Biochemist: The target is the bacterial flavin prenyltransferase UbiX.

Target sequence: MKKVLVAITGASGSPYAVSFLKLLKQKGVATETIISEAARKVFPLETELNPEKLLNFTERLYSEHEISAPPASGSSNYEAMVVIPCTMGTLAAIAHGLAKNLISRAADVMLKEKRPLILVVRETPFNEIHLKNMLLAASAGATIYPAMPAFYHKPKDIQEMVDFFTQRLAEFLGIEITNLKRWRGLD

Starting binder sequence: SEERKLAALKAFFEAVEKFQEAFARAEPDEVIIVTVTKKVGDDEVTVTIIKRPDGTATATPTTTAPEPVGISFQIFAGKKGTYDLIIRVN

In silico complex, binder last:
């Protein structure tokens, strides 16, 4: 895995995006990122980061309004695309081929090129329309990867929960996460 | 069929809710088995979630119909009661 496209939409869960970008940078996986207008508003509330600070972890930061940018072209050679977090509106647009912004255009390119498209959906509860849209996107070749943390009690360390999620997501993409620490005989 | 896939997906999220409730009260090494069944015409679709003593979990769709359900689910149970869900159409 050499280059991953990341899209950040306006669902709660901005820390998932930060954790994922940091992890990929640590593992030498290049990323380019699209951020929606809604996500720009949510991001400082959840992370206390200015969205421009994402350039510490990603090589490019695009607006969803830059509809002719490299993510909209199949020749740009992104090996995978991850929408993290993915709103129900973005899921619907992708599922129905409504390519009106850079995020949905890039997702449409990934599906057309048969490259991995991962939708980290975040919503509870799901209504029937949400479920039908998940099925439609999955039938088109997307992977639905819900961010549904345990709700039976608050975790003691929310950041640890987020980091476990993004580590497993990176492993799902075939990115090795822990081999370096185990290589020196930590057992 | 599309109806069978949708029924499996509904059953999966219902099973996850029941799993969350059981997981919250269970000891780390307890086995948890949750089953949800939905009718589709003359057939049934069942999703079974099993958590094993080692903390691993599976979610398996089955059907009484001769054809496969055509959708797959994965659960990655983590430490401290965390888990991830993955949904794909085969």
């Amino acid at each position: 895995m050499k280059k991953v496209l990341v899209a950040i939409t306006g669902a709660s869960g901005s820390p998932y995006a930060v954790s994922f970008l940091k992890l990929l940078k640590q593992k030498g996986v290049a990323t380019e990122t699209i951020i929606s207008e809604a996500a720009r508003k949510v991001f400082p509330l959840e992370t206390e980061l200015n969205p421009e600070k994402l350039l510490n972890f990603t090589e490019r930061l695009y607006s969803e309004h830059e509809i002719s940018a490299p993510p909209a072209s199949g020749s740009s050679n992104y090996e995978a695309m991850v929408v993290i977090p993915c709103t129900m509106g973005t899921l619907a647009a992708i599922a129905h081929g409504l390519a009106k912004n850079l995020i949905s255009r890039a997702a449409d390119v990934m599906l057309k090129e048969k490259r991995p498209l991962i939708l980290v959906v975040r919503e509870t509860p799901f209504n029937e329309i949400h479920l039908k849209n998940m099925l439609l996107a999955a039938s088109a070749g997307a992977t639905i990867y819900p961010a549904m943390p345990a709700f039976y009690h608050k975790p003691k360390d929310i950041q640890e929960m987020v980091d476990f999620f993004t580590q497993r997501l990176a492993e799902f993409l075939g990115i090795e996460i822990t081999n370096l620490k185990r290589w020196r005989g930590l057992d | 069929s599309e109806e069978r896939k949708l029924a499996a997906l509904k059953a999966f999220f219902e099973a996850v809710e029941k799993f969350q409730e059981a997981f919250a009260r269970a000891e780390p090494d307890e086995v948890i088995i949750v089953t949800v069944t939905k009718k589709v015409g003359d057939d049934e679709v069942t999703v079974t979630i099993i958590k094993r003593p080692d903390g691993t979990a599976t979610a398996t769709p089955t059907t009484t119909a001769p054809e496969p359900v055509g959708i797959s689910f994965q659960i990655f149970a983590g430490k401290k009661g965390t888990y991830d869900l993955i949904i794909r159409v085969n």

Structural biologist: All the structures here, and all judgments about binding, are computed rather than measured.

Biochemist: In the first round, binder L6 touches target L131 and K132, while binder I87 lies against target I144 and P146. Does L6Q+I87Y leave UbiX bound more firmly?

Structural biologist: No, far less firmly, by prediction. No reliable complex emerges. Both edits plausibly disturb nonpolar packing, but their effects can't be separated.

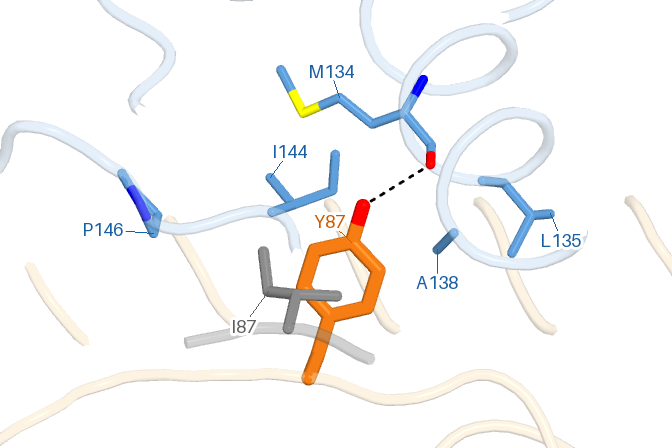
I87Y is shown near target M134, I144 and P146, with the old side chain gray, the new one orange and target residues blue. The close-ups each come from a single predicted structure, whose polar contacts are dashed; the description keeps to bonds found in a majority of the models.

Biochemist: Binder I71 only grazes target L135, and binder I87 also hydrogen-bonds to target I144, backbone to backbone. Would I71E+I87V be worth keeping?

Structural biologist: No, predicted binding declines. E71 meets target L135, and V87 keeps the backbone bond but loses target P146. Valine may be too short, or the charge unwelcome beside leucine.

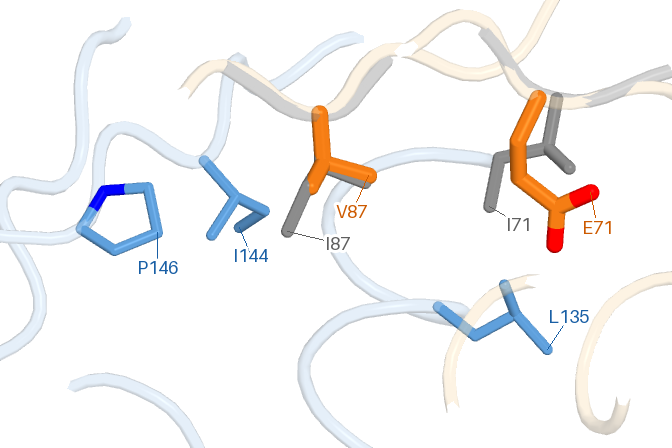
I71E+I87V is shown with target L135, I144 and P146.

Biochemist: Would binding suffer with L6Y+D84P? Besides the leucine on target L131 and K132, it replaces binder D84, which touches target Y145 and F165 and salt-bridges R168.

Structural biologist: Yes, it's predicted to suffer. Y6 keeps the packing and hydrogen-bonds target E128, but P84 hardly reaches its neighbours. Proline removes the salt bridge and may distort the strand.

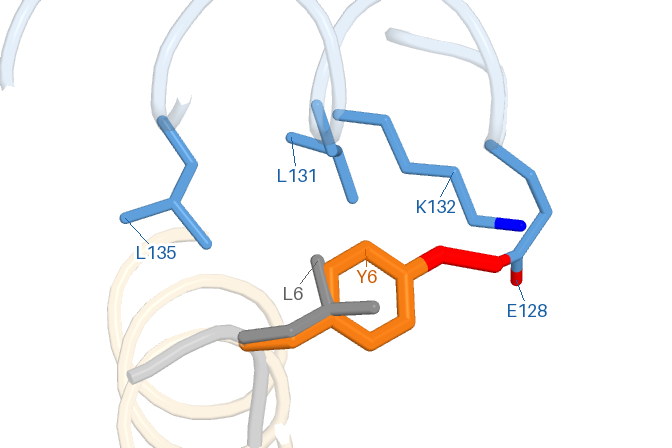
L6Y is shown with target E128, L131 and K132.

Biochemist: Is K79P+R88Q likely to make the binder stickier? K79 has no steady partner, and R88 rests on target T143 and F172.

Structural biologist: Yes, stickier in the model, so this becomes the incumbent, the design later edits build on. P79 nestles against target E160, F164 and W183, Q88 hydrogen-bonds target T143, and the backbone of binder A77 bonds to target R168. Proline's ring probably suits that aromatic patch, though either edit could be responsible.

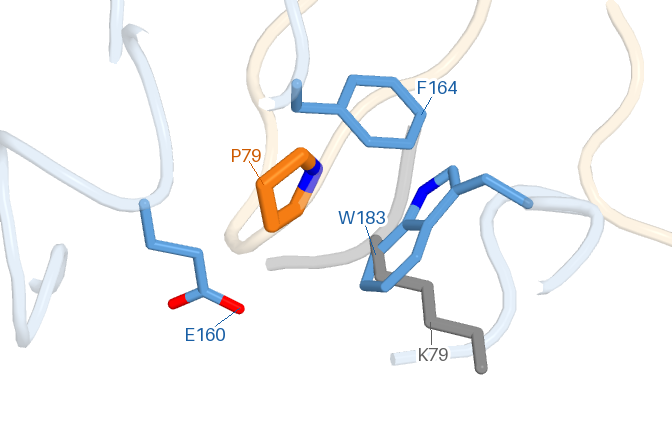
K79P is shown with target E160, F164 and W183.

Biochemist: Binder K80, in a loop, now just brushes target W183, and I87 still covers target I144 and P146. I'm curious whether K80Q+I87F holds more firmly than the incumbent.

Structural biologist: No, the computed hold is weaker. Q80 hydrogen-bonds target E160 and the backbone of K156 and D157. F87 reaches target M134 and A138, while binder F13 loses M134, so the added ring may be crowding it.

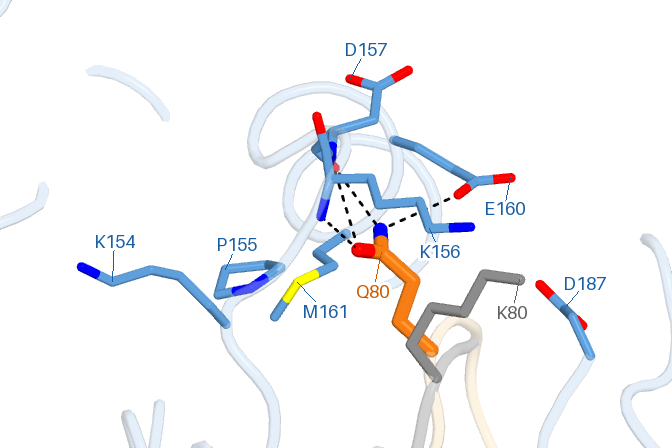
K80Q is shown with target P155, K156, D157, E160 and M161.

Biochemist: Binder I86 lies on target Y145 and F172, next to the isoleucine on target I144 and P146. Is I86W+I87T worth adopting?

Structural biologist: No, predicted binding falls sharply. W86 keeps its partners and adds target T143, but T87 retains only the backbone bond. A small polar residue probably covers this nonpolar patch poorly, and tryptophan's bulk may cost something too.

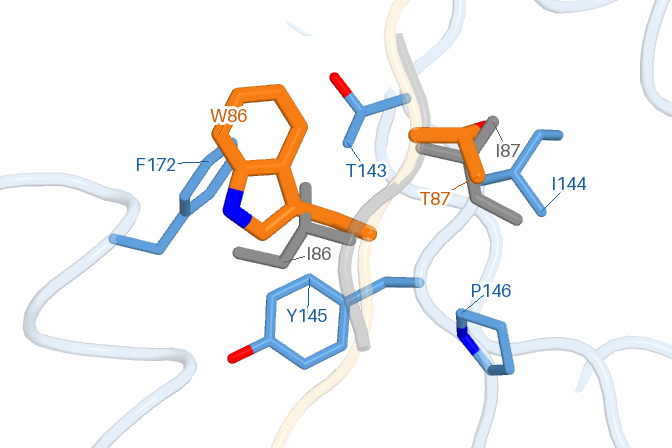
I86W+I87T is shown with target T143, I144, Y145, P146 and F172.

Biochemist: Would P53Y+V89Y hurt? Binder P53 makes no lasting contact, and V89 sits against target A138 and S139.

Structural biologist: Yes, binding is expected to suffer. Y53 skims target R184, and Y89 adds target L135 to its partners. The contacts don't explain the decline.

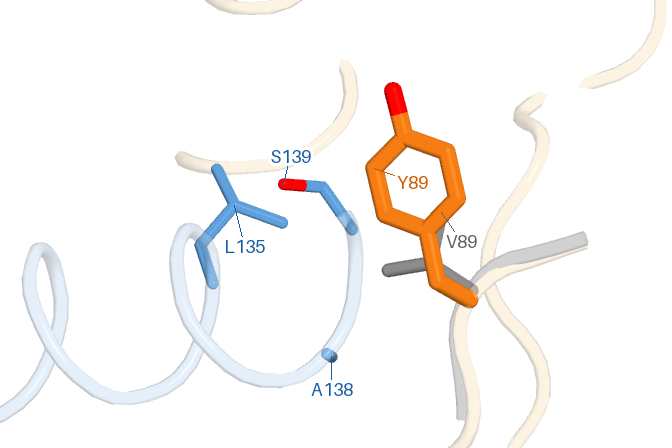
V89Y is shown with target L135, A138 and S139.

Biochemist: F13, on the binder's first helix, sits among target F126, L131, M134 and P146, while binder D54 grazes target R184. Is F13I+D54V stickier?

Structural biologist: No, it's predicted to be far less sticky, with no dependable bound arrangement. Isoleucine probably can't fill the ring's hydrophobic pocket, although the loop edit may contribute.

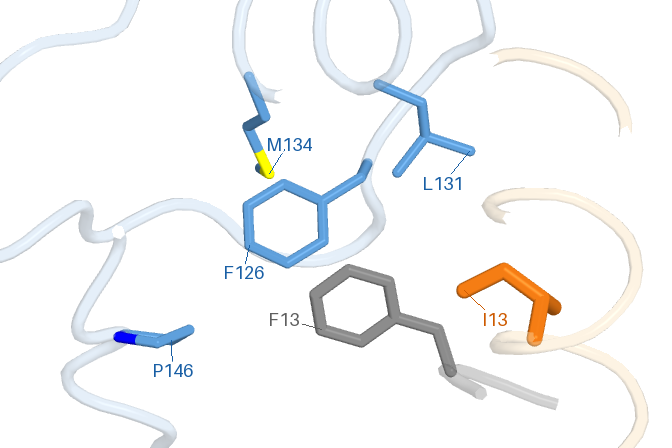
F13I, laid onto the earlier design's pose, is shown with target F126, L131, M134 and P146.

Biochemist: Binder K10 salt-bridges target E128, and D54 again lies at the edge of target R184. Does K10L+D54K grip more firmly?

Structural biologist: No, far less firmly in the calculation, and its placement is too uncertain to read contacts from. Losing the charge pair could matter, as could putting lysine near arginine.

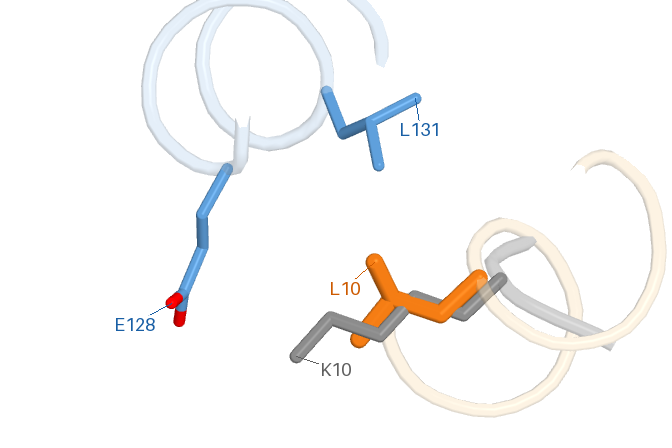
K10L is shown with target E128 and L131.

Biochemist: L9E+K10L changes that same salt-bridging lysine and a binder leucine touching target L131. Would it be worth keeping?

Structural biologist: No, modelled binding declines steeply. E9 still meets target L131, which L10 scarcely reaches, and the salt bridge is gone. The helix probably now matches both the nonpolar surface and acidic target E128 poorly.

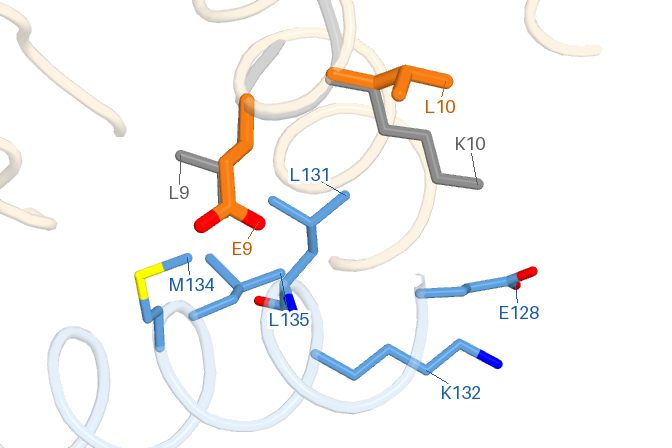
L9E+K10L is shown with target E128, L131, M134 and L135.

Biochemist: With the lysine left alone, would binding suffer from L9E+I71V? The old residues touch target L131 and, faintly, L135.

Structural biologist: Yes, the prediction is that it would. E9 lies against target L131 and L135, V71 stays marginal, and binder K5 loses L135. Burying a carboxylate against leucines is the likely cost.

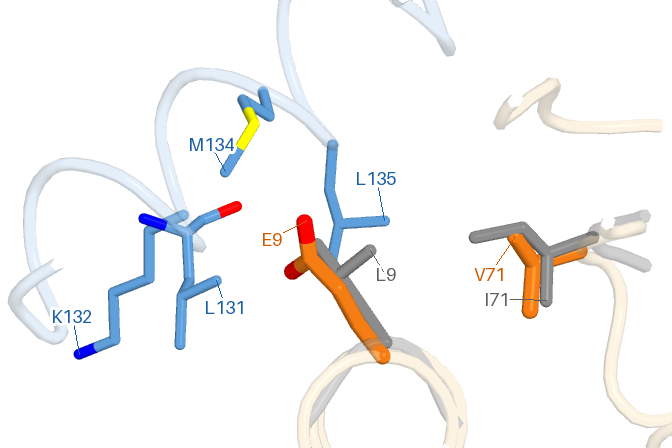
L9E+I71V is shown with target L131, M134 and L135.

Biochemist: Binder R4 has no regular partner, and K80 only brushes target W183. Is R4M+K80E likely to be stickier?

Structural biologist: No, predicted binding is about unchanged. M4 stays unengaged, while E80 hydrogen-bonds the backbone of target K156 and D157. That gain may be offset by the like charge of nearby target E160, and by binder D84 losing its salt bridge.

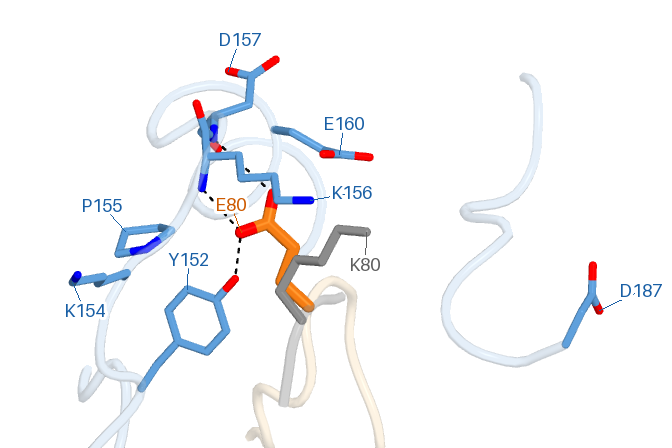
K80E is shown with target P155, K156, D157 and E160.

Biochemist: Binder F76 leans on target R168, and G78 makes only glancing contact with target F164, R168 and W183. Does F76E+G78Y bind more firmly than the incumbent?

Structural biologist: No, about as firmly, by prediction. E76 salt-bridges target R184, and Y78 spreads over target F164, R168, W183 and R184. But binder A77, P79 and D84 each give up contact, so gains and losses may cancel.

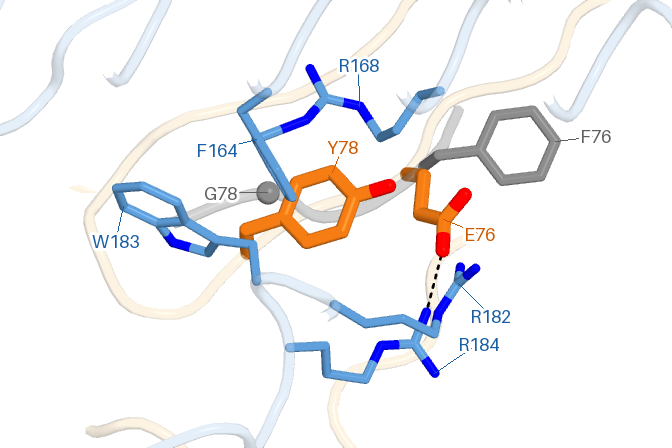
F76E+G78Y is shown with target F164, R168, W183 and R184, with the old binder laid onto the new pose.

Biochemist: Would L9E+D84E be worth adopting? L9 rests on target L131, while D84 touches target F165 and pairs with R168.

Structural biologist: No, computed binding declines. E84 hydrogen-bonds target Y145 and adds F164 but lacks the salt bridge, and E9 remains against target L131. Each variant with E9 fares worse, which suggests a mismatch, though that edit never appears alone.

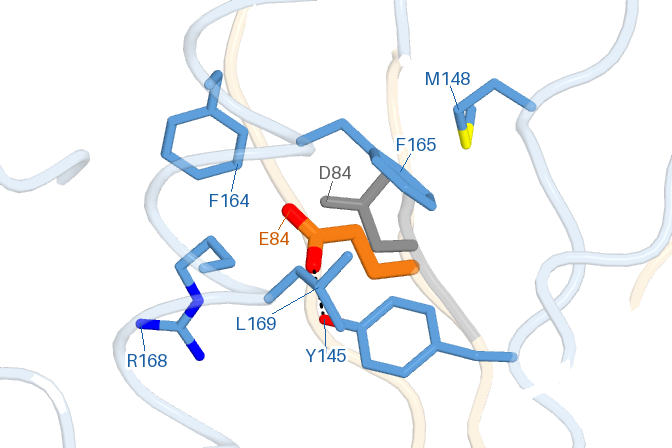
D84E is shown with target Y145, F164, F165 and R168.

Biochemist: Binder L85 contacts target P146 and M148, and I86 contacts target Y145 and F172. Would binding suffer with L85Y+I86V?

Structural biologist: No, it's actually predicted to improve, and this becomes the incumbent. V86 keeps the same partners, while Y85 only skims target I144, Y145, P146 and M148. On the binder's helix, F13 and V16 gain target M148, and F23 gains target Y152. The pair may help that helix settle closer, but neither edit can take sole credit.

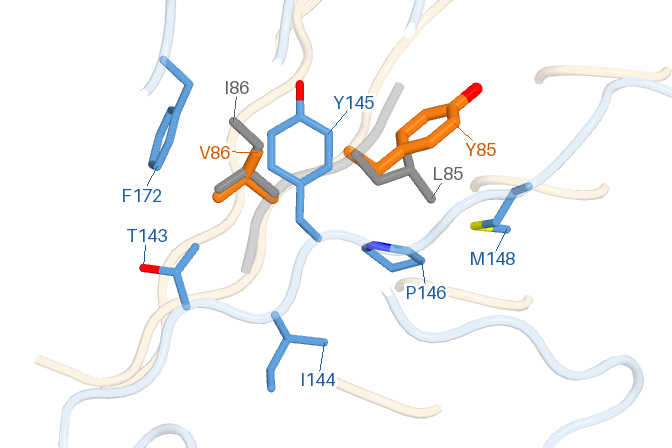
L85Y+I86V is shown with target Y145, P146, M148 and F172.

Biochemist: Which design ranks best overall?

Structural biologist: The one carrying K79P+L85Y+I86V+R88Q, which is predicted to bind far better than the start and has a confidently modelled interface.

Its sequence: SEERKLAALKAFFEAVEKFQEAFARAEPDEVIIVTVTKKVGDDEVTVTIIKRPDGTATATPTTTAPEPVGISFQIFAGPKGTYDYVIQVN

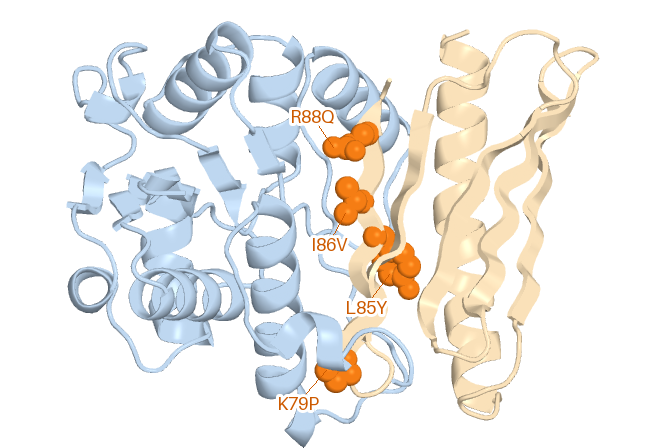
The whole final complex is shown with the target pale blue, the binder pale orange and side chains that differ from the start as orange spheres.

Biochemist: So what does this target want from a binder?

Structural biologist: The predictions favor a helix and a strand sharing a largely hydrophobic surface, though paired edits make each preference an inference. On the helix, they favor leucines at 6 and 9 against target L131 and L135, an aromatic F13 among target F126, M134 and P146, and a positive K10 opposite target E128. Farther along, binder Q20, F23 and A24 cover the target's F151 and Y152.

On the strand, they favor isoleucine at 87, which pairs its backbone with target I144 and reaches P146. Around it, binder D84 salt-bridges target R168, V86 meets target Y145 and F172, Q88 hydrogen-bonds target T143, and a compact V89 fits target A138 and S139. Tyrosine is accommodated at binder position 85, and P79 sits against target F164 and W183. Binder positions 4, 76, 78 and 80 tolerate some changes without gain.

The predictions argue against acid at binder position 9, losing the ring at 13, giving up the charge at 10, proline at 84, and smaller, polar or aromatic replacements at 87. Extra contacts alone don't reliably improve predicted binding, so check what a larger side chain displaces as well as what it touches.